# Interface mutations in a minibinder against polyketide cyclase

The binder covers a surface of polyketide cyclase made of a helix face and its neighbouring loops and strands. The target helix presents V112, E115, Q116, L119 and T122, the loops contribute V35, V36, P55, L56 and T107 to T109, and a strand carries R39.

The effects described here come from computation on modelled structures, and neither the structures nor the outcomes have been measured.

Target sequence: MSIAPSVTKTVSIDRPYAQVYAFLADPANWPKWAVVNIRSIEPTDDPDRWRMSTPLGPAELGLRPNAEFGILDHDYVDDTASWRVPARVVPNGDGAEFMITFYRPSTLTEAVFKEQTDLVDTELAALKKVLETGEA

Starting binder, 90 residues: GPPLYTPAENAEHLALLRQILGEVGPEHHPNIRTAFVMAAYLMDADELRRFLKRGLREARRVHAAGRPEELVFIMYDMYFAQARENAARQ

Predicted complex (target, then binder):
């Protein structure tokens, strides 16, 4: 087994850490910013699992937040794939930094992976806008 | 915000995608599904339908030619052509 290629995307948000973390730790907020992949989301009987509607159909989000360490590691699962996505919020001065890492699955070419992950920049810009202005 | 499609439009788009996927081996499916998700973010319902209908014609052509690996590149070229057109209108 080898190391998968990876990319980490970041965004600086001019709001207090606790506010940024609390927003992100609630998956009900994710359709407000994660607009490429998440059309809607609702809870399940398992508090760590959420049901999503995506362009490809239904999927699940697994998230176990830990505010003490800024943990937002999550997994995305549908009938074809499962993705483990490390993510963190850390302090940045009086604001916060959100970081999210994607690993390239062997089934995607490098070019496709780059284009998919470049769209995450759009989602992170939406996240910054929503948190700093209240407007989607 | 995200493009909004009716349930009938969603069903039509997914049916076209399923037909495209049926023309090439499963090793190509993840890249094609990713192209679909990106296109669904970029395109309204009519644009996505046209993209998928052309994608299906291309899928049938590459299948008949014994060159299924070309389909992914063709579909991404079509996606980027639409993205360039959209950017030029701003």
């Amino acid at each position: 087994m080898s190391i998968a290629p990876s990319v980490t995307k970041t965004v600086s948000i001019d709001r207090p850490y606790a506010q940024v973390y609390a927003f992100l730790a609630d998956p009900a907020n994710w359709p407000k910013w994660a607009v490429v992949n998440i059309r809607s989301i609702e809870p399940t009987d398992d508090p760590d699992r959420w049901r999503m509607s995506t362009p490809l159909g239904p999927a699940e989000l697994g998230l176990r937040p830990n505010a003490e360490f800024g943990i937002l590691d999550h997994d995305y699962v549908d009938d074809t794939a499962s993705w483990r996505v490390p993510a963190r919020v850390v302090p940045n001065g009086d604001g916060a930094e959100f970081m999210i890492t994607f690993y390239r699955p062997s089934t995607l070419t490098e070019a496709v992976f780059k284009e998919q992950t470049d769209l995450v920049d759009t989602e992170l810009a939406a996240l910054k806008k929503v948190l700093e202005t209240g407007e989607a | 915000g995200p493009p909004l499609y009716t349930p009938a439009e969603n069903a039509e788009h997914l049916a076209l995608l399923r037909q495209i996927l049926g023309e090439v081996g499963p090793e190509h499916h993840p890249n094609i599904r990713t192209a679909f998700v990106m296109a669904a973010y970029l395109m309204d319902a009519d644009e996505l339908r046209r993209f998928l209908k052309r994608g299906l014609r291309e899928a049938r052509r590459v299948h008949a030619a014994g060159r299924p690996e070309e389909l992914v590149f063709i579909m991404y070229d079509m996606y980027f052509a639409q993205a360039r057109e959209n950017a030029a209108r701003q």

Each trial mutates the reference, meaning the best design so far, and is compared with it. Mutations always refer to the binder, and residues of the other chain are marked as the target's.

## Helices 1 and 2 against the target loops

Trial 1 makes N31H in helix 2. The asparagine hydrogen-bonds to the backbone of target T107 and T109 and rests against target L108 and V112. The mutation is expected to hurt badly. No reliable binding arrangement emerges, possibly because a rigid imidazole ring cannot reproduce the geometry with which the small amide meets the loop backbone.

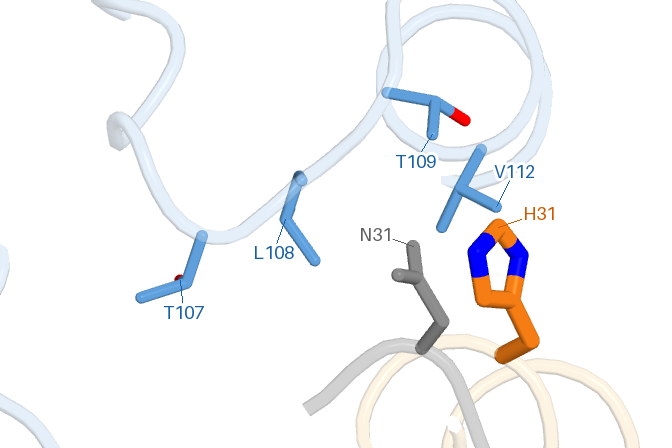
N31H, with the old side chain in gray, the new one in orange, and target T107, L108, T109 and V112 in blue. Here and below, any dashes link polar atoms that lie close in one sampled model; the text follows the consensus of the predictions, so the two can differ.

In trial 2, L14F replaces a helix 1 leucine that lies against target L56. The modelled interface deteriorates sharply. The binder's placement becomes uncertain, which suggests that an aromatic ring fits poorly where the two leucines meet.

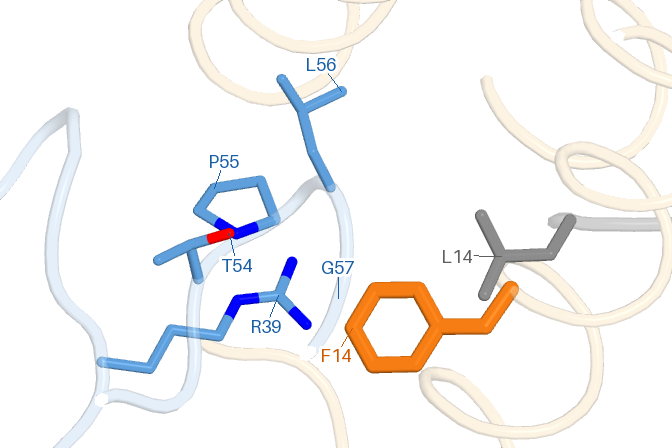
L14F beside target R39, T54, P55, L56 and G57.

Trial 3 tests Y41L in helix 2, where the tyrosine contacts target V35, V36 and T122. This variant is expected to be a much weaker binder. It has no dependable docked position. Leucine is hydrophobic but probably too short to span the gap between the target's loop and helix.

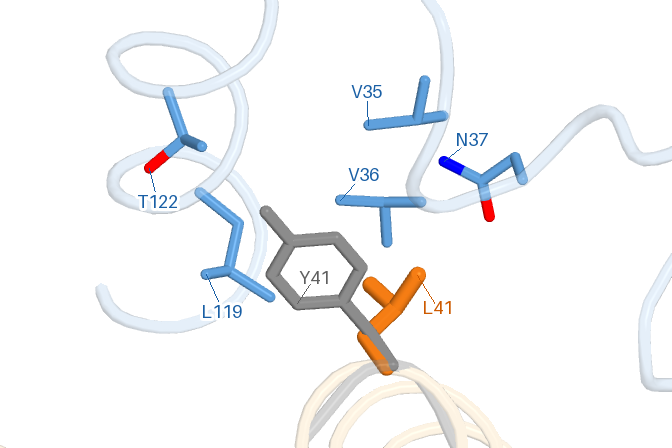
Y41L, overlaid on the reference pose, with target V35, V36, N37, L119 and T122.

Trial 4 combines P2A + L14Y. The proline, in the binder's opening loop, only grazes target V35, while the leucine meets target L56. The pair is predicted to be very harmful, and the complex cannot be modelled with confidence. Together with L14F, this points to aromatic bulk at position 14, although P2A may contribute.

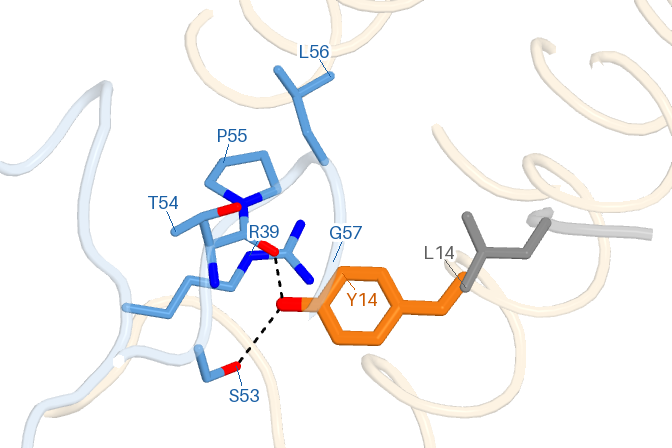
L14Y near target R39 and the stretch from S53 to G57.

Trial 5, N10S + R33W, changes a helix 1 asparagine that hydrogen-bonds to target R39 and a helix 2 arginine that lies along target L56. The modelled interface deteriorates greatly, leaving no trustworthy contacts to inspect. Serine may fall short of its partner and tryptophan may crowd the loop, but the two effects cannot be separated.

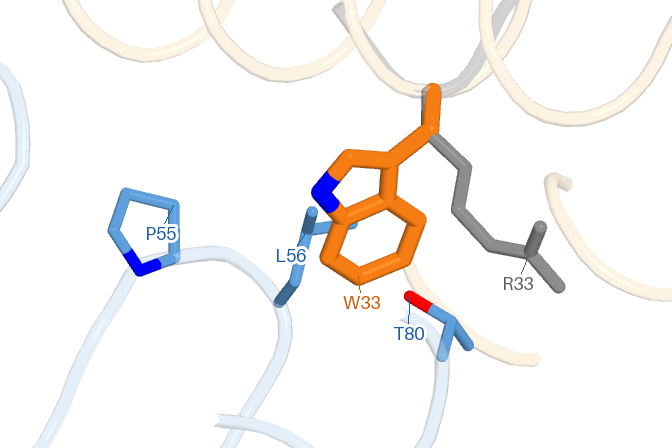
R33W, superimposed on the reference pose, with target P55, L56 and T80.

In trial 6, N31Q + Y41L alters both the asparagine bonded to the backbone of target T107 and T109 and the tyrosine over target V35, V36 and T122. A far weaker binder is expected, and its orientation is unresolved. Y41L alone is similarly damaging, so the trial says little about the longer amide at position 31.

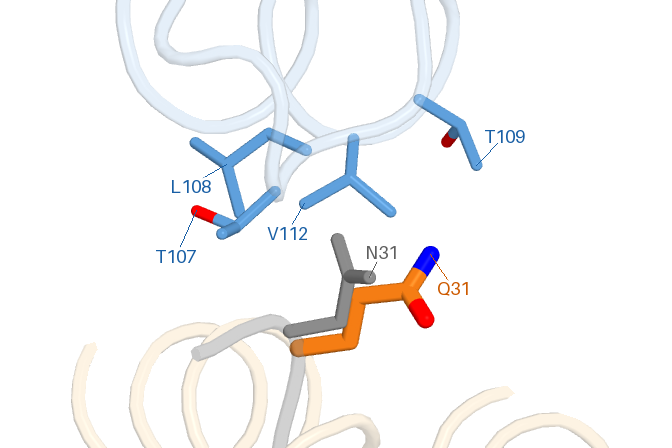
N31Q next to target T107, L108, T109 and V112.

Trial 7 makes R33L alone, at the arginine that touches target L56. The mutation is predicted to be highly harmful. The model settles on no clear binding mode. A hydrophobic partner for target L56 is apparently insufficient, and the arginine's length or charge may matter.

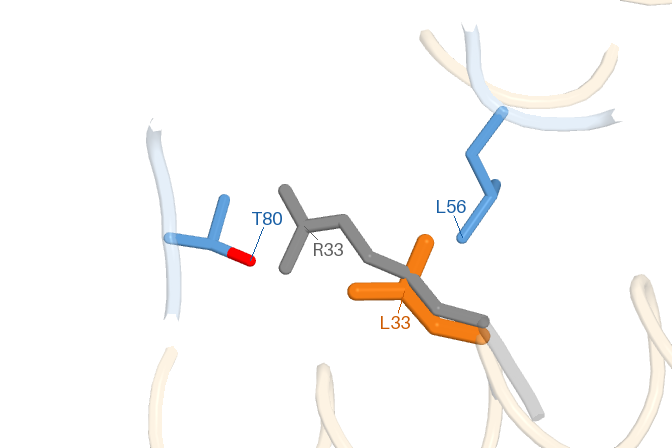
R33L, placed on the reference pose, with target L56 and T80.

Trial 8 applies N31S to the asparagine that bonds to the backbone of target T107 and T109. It is expected to hurt, though less severely than N31H. The docking is again unreliable. Serine can form hydrogen bonds, but a short hydroxyl probably cannot replace an amide that offers a donor and an acceptor on separate atoms.

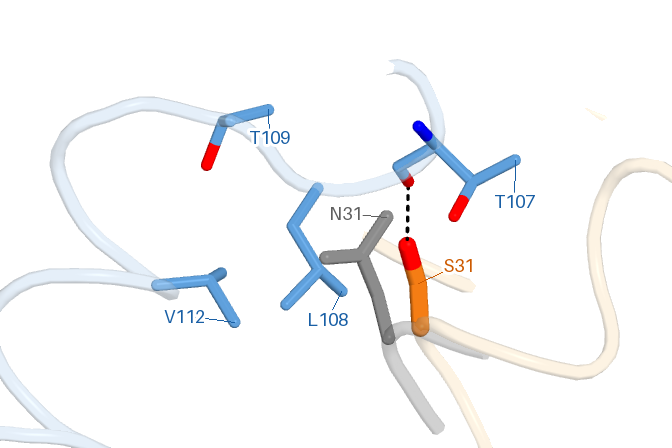
N31S facing target T107, L108, T109 and V112.

Trial 9, P30T + Y41W, exchanges a helix 2 proline that touches target T107 and the tyrosine on target V35, V36 and T122. The modelled interface deteriorates, with no convincing placement of the binder. Tryptophan may be too broad for the site, or losing proline may alter the start of the helix. The starting design remains the reference.

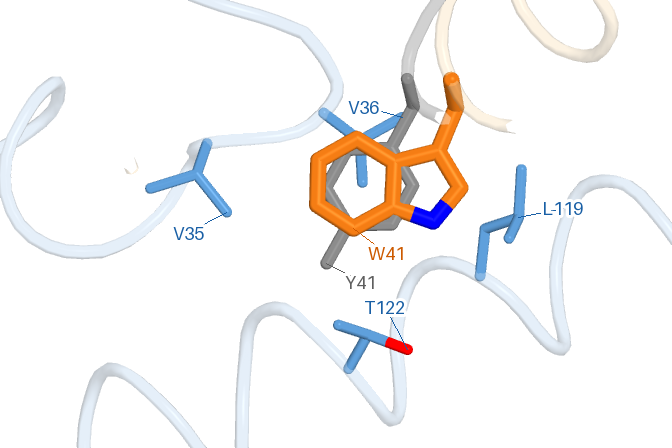
Y41W among target V35, V36, L119 and T122.

## The N-terminal loop and the central contacts

Trial 10 introduces Y5P in the binder's opening loop, where the tyrosine leans on target R39. The variant is expected to be a much stronger binder and becomes the reference. P5 keeps the contact with target R39, and binder L4 now joins it. Proline restricts the backbone and may hold the loop in a shape that presents both residues to the arginine.

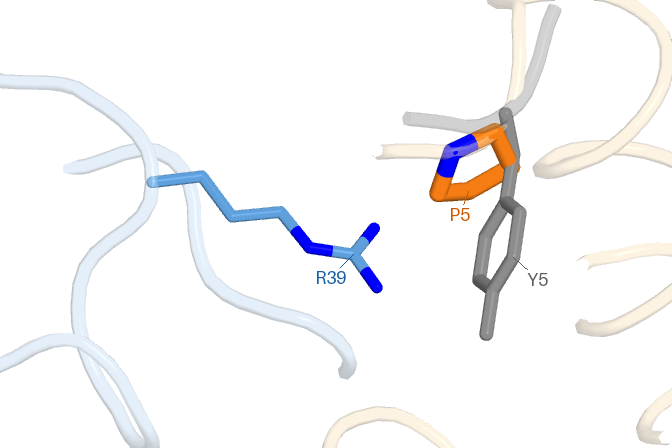
Y5P alongside target R39.

Trial 11 makes L17E + M38L. L17 in helix 1 has only marginal contact with target L56, and M38 in helix 2 sits against target E115 and L119. The combination is predicted to be harmful. L38 keeps both partners, while E17 just brushes target P55 and L56. Binder R33 gains a salt bridge to target D78 and a hydrogen bond to target T80, and binder L14 reaches target G57, but binder F36 and V37 both lose target P55. The lost nonpolar packing may outweigh the gains, though neither mutation can be singled out.

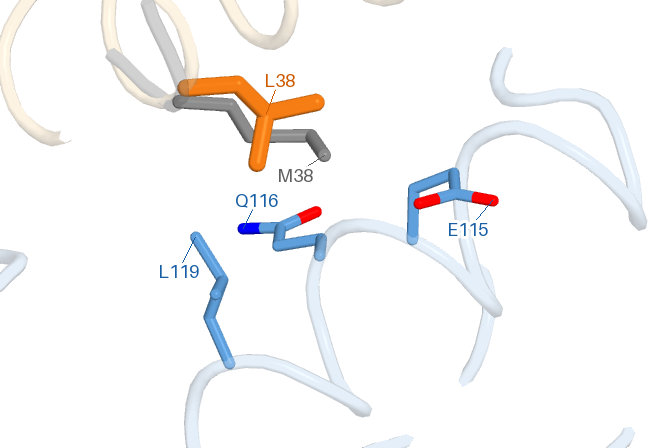
M38L against target E115, Q116 and L119.

## The start of helix 2 and the face of helix 4

In trial 12, P30Y replaces the proline beside target T107. The modelled interface deteriorates markedly. The tyrosine reaches target W83, P105 and L108, and other contacts appear, including a hydrogen bond from binder Y79 to target E115. However, binder N31 loses its bond to the backbone of target T109, and both it and binder T34 separate from target V112. Accommodating tyrosine seems to displace more valuable neighbours.

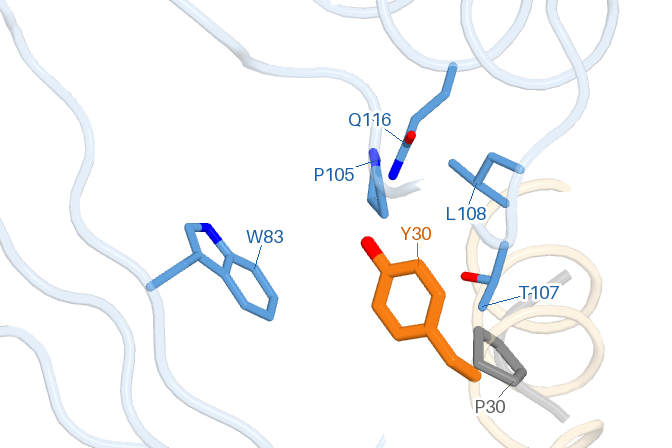
P30Y with target W83, P105, T107, L108 and Q116.

Trial 13, P30Q + F80R, changes the same proline on target T107 and a helix 4 phenylalanine that contacts target E115. The pair is expected to help and is carried forward with Y5P. Q30 touches target T107 and L108, whereas R80 scarcely reaches target E115 in this model. Binder N31 adds a hydrogen bond to target T109, and binder M38 and Y76 gain contact with target Q116 and E115, respectively. Flexible glutamine may suit the loop, and a positive charge may suit the glutamate, but neither is tested alone.

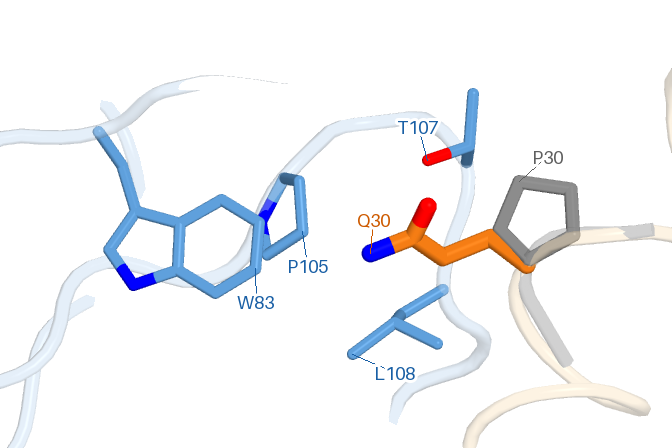
P30Q near target W83, P105, T107 and L108.

Trial 14 tests L17V + Q30Y, at the leucine that skims target L56 and the glutamine on target T107 and L108. A much weaker binder is expected. V17 makes no persistent contact, and Y30 meets target P105 and L108 but not T107. The resemblance to trial 12 makes tyrosine the likelier cause.

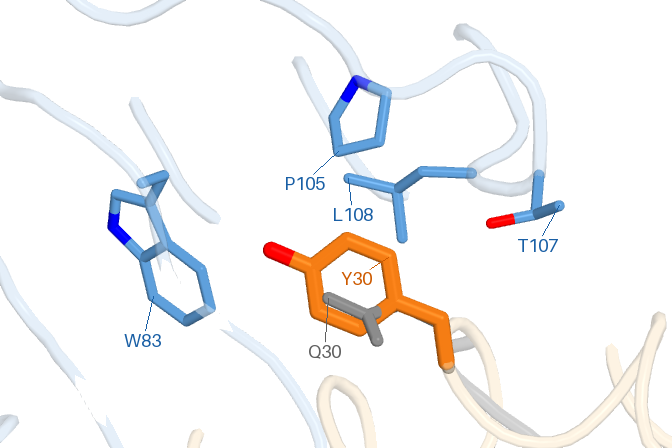
Q30Y beside target W83, P105, T107 and L108.

Trial 15 makes Y76L in helix 4. In the reference, this tyrosine lies against target V112 and E115 and hydrogen-bonds to both that glutamate and the backbone of target A111. The modelled interface improves greatly, and the variant becomes the reference. Leucine gives up the hydrogen bonds and nestles against target A111 and V112. A compact aliphatic side chain probably matches this small nonpolar patch better, and hydrogen bonds that compete with water often bring little net benefit.

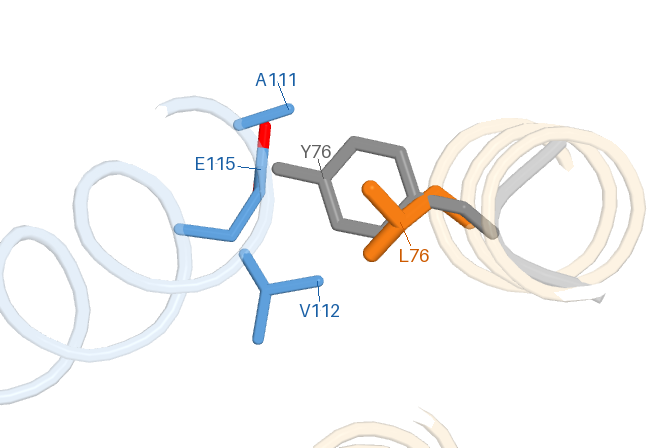
Y76L opposite target A111, V112 and E115.

## Helices 2 and 4 across the site

In trial 16, F36Y adds a hydroxyl to the helix 2 ring that covers target P55 and L56. The mutation is predicted to be harmless but brings no advantage, so the reference stands. Y36 retains both contacts and hydrogen-bonds to the backbone of target P55. The bond may only repay the cost of removing water from the hydroxyl.

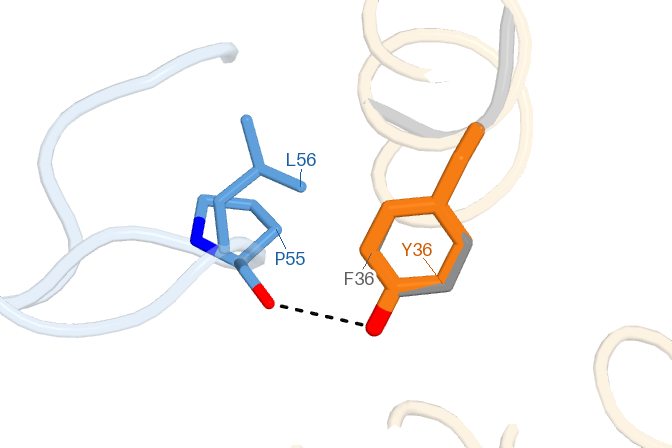
F36Y over target P55 and L56.

Trial 17 applies Q30F to the glutamine touching target T107 and L108. Predicted binding is essentially unchanged, and glutamine stays. F30 keeps those partners and adds target W83 and P105. Binder N31 and F73 also gain contact with target T109, and binder T34 with target L108, yet these additions yield no net benefit. Since this ring is tolerated, tyrosine's penalty may stem from its hydroxyl or from the different references in which it is tested.

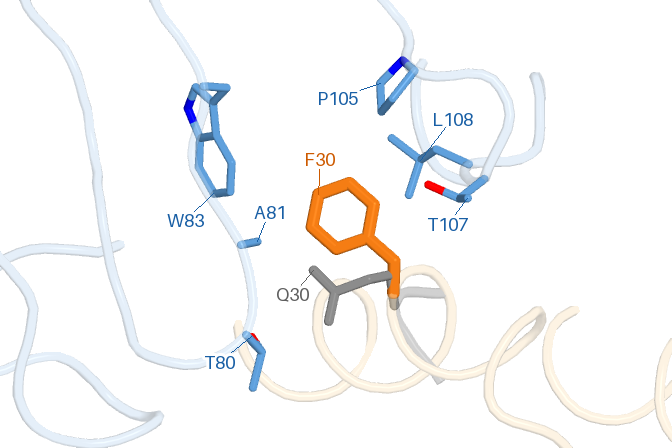
Q30F with target T80, A81, W83, P105, T107 and L108.

Trial 18, L76F, replaces the leucine on target A111 and V112. It is expected to hurt and is not kept. The ring contacts target V112 and E115 but leaves A111, while binder R80 loses its packing against target E115 and binder V37 loses target V36. Both aromatic residues rank below leucine here, which suggests that the ring itself fits less well.

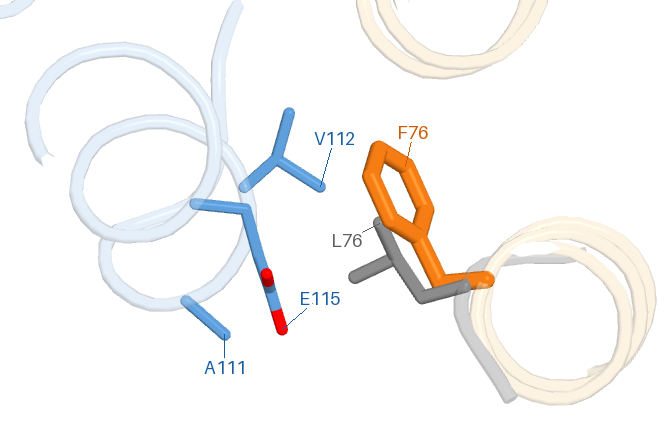
L76F next to target A111, V112 and E115.

Trial 19 makes T34Q in helix 2, where the threonine contacts target V112 and Q116. The modelled interface neither improves nor deteriorates appreciably, and the reference is retained. Q34 touches target L108 and hydrogen-bonds to target Q116, and binder Q30 bonds to the backbone of target T80. These gains may simply offset the lost contact with target V112.

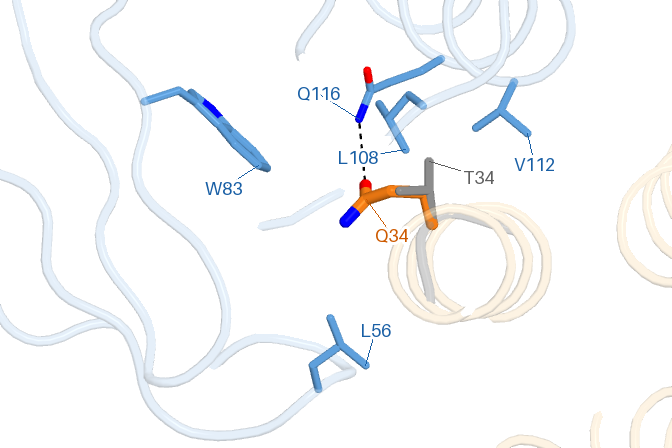
T34Q among target L56, W83, L108, V112 and Q116.

## The complete interface

The best design carries Y5P + P30Q + Y76L + F80R and is expected to be a much stronger binder than the start. Its interface is modelled with confidence and includes a salt bridge between binder R80 and target E115.

Final binder: GPPLPTPAENAEHLALLRQILGEVGPEHHQNIRTAFVMAAYLMDADELRRFLKRGLREARRVHAAGRPEELVFIMLDMYRAQARENAARQ

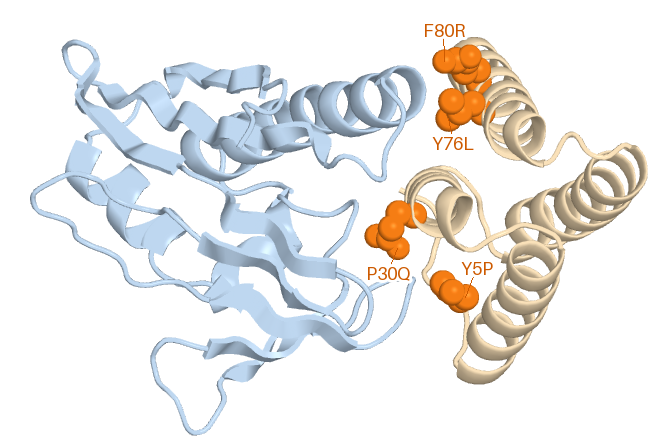
The final complex, with the target in pale blue, the binder in pale orange and the side chains that differ from the start as orange spheres.

The predictions favor an interface carried by binder helix 2. It needs asparagine at position 31 to bond to the backbone of target T107 and T109, arginine at 33 beside target L56, and tyrosine at 41 over target V35 and V36. Binder F36, V37 and M38 supply nonpolar packing between these points, supported by L14 from helix 1. Around this core, the models prefer proline at 5 against target R39 and leucine at 76 on target A111 and V112, with glutamine at 30 and arginine at 80 favored as a pair.

Phenylalanine at 30, glutamine at 34 and tyrosine at 36 are predicted to be tolerated. The predictions argue against aromatic rings at 14 and 76, tyrosine at 30, and extra contacts that come at the expense of binder N31's backbone bonds or the packing against target P55.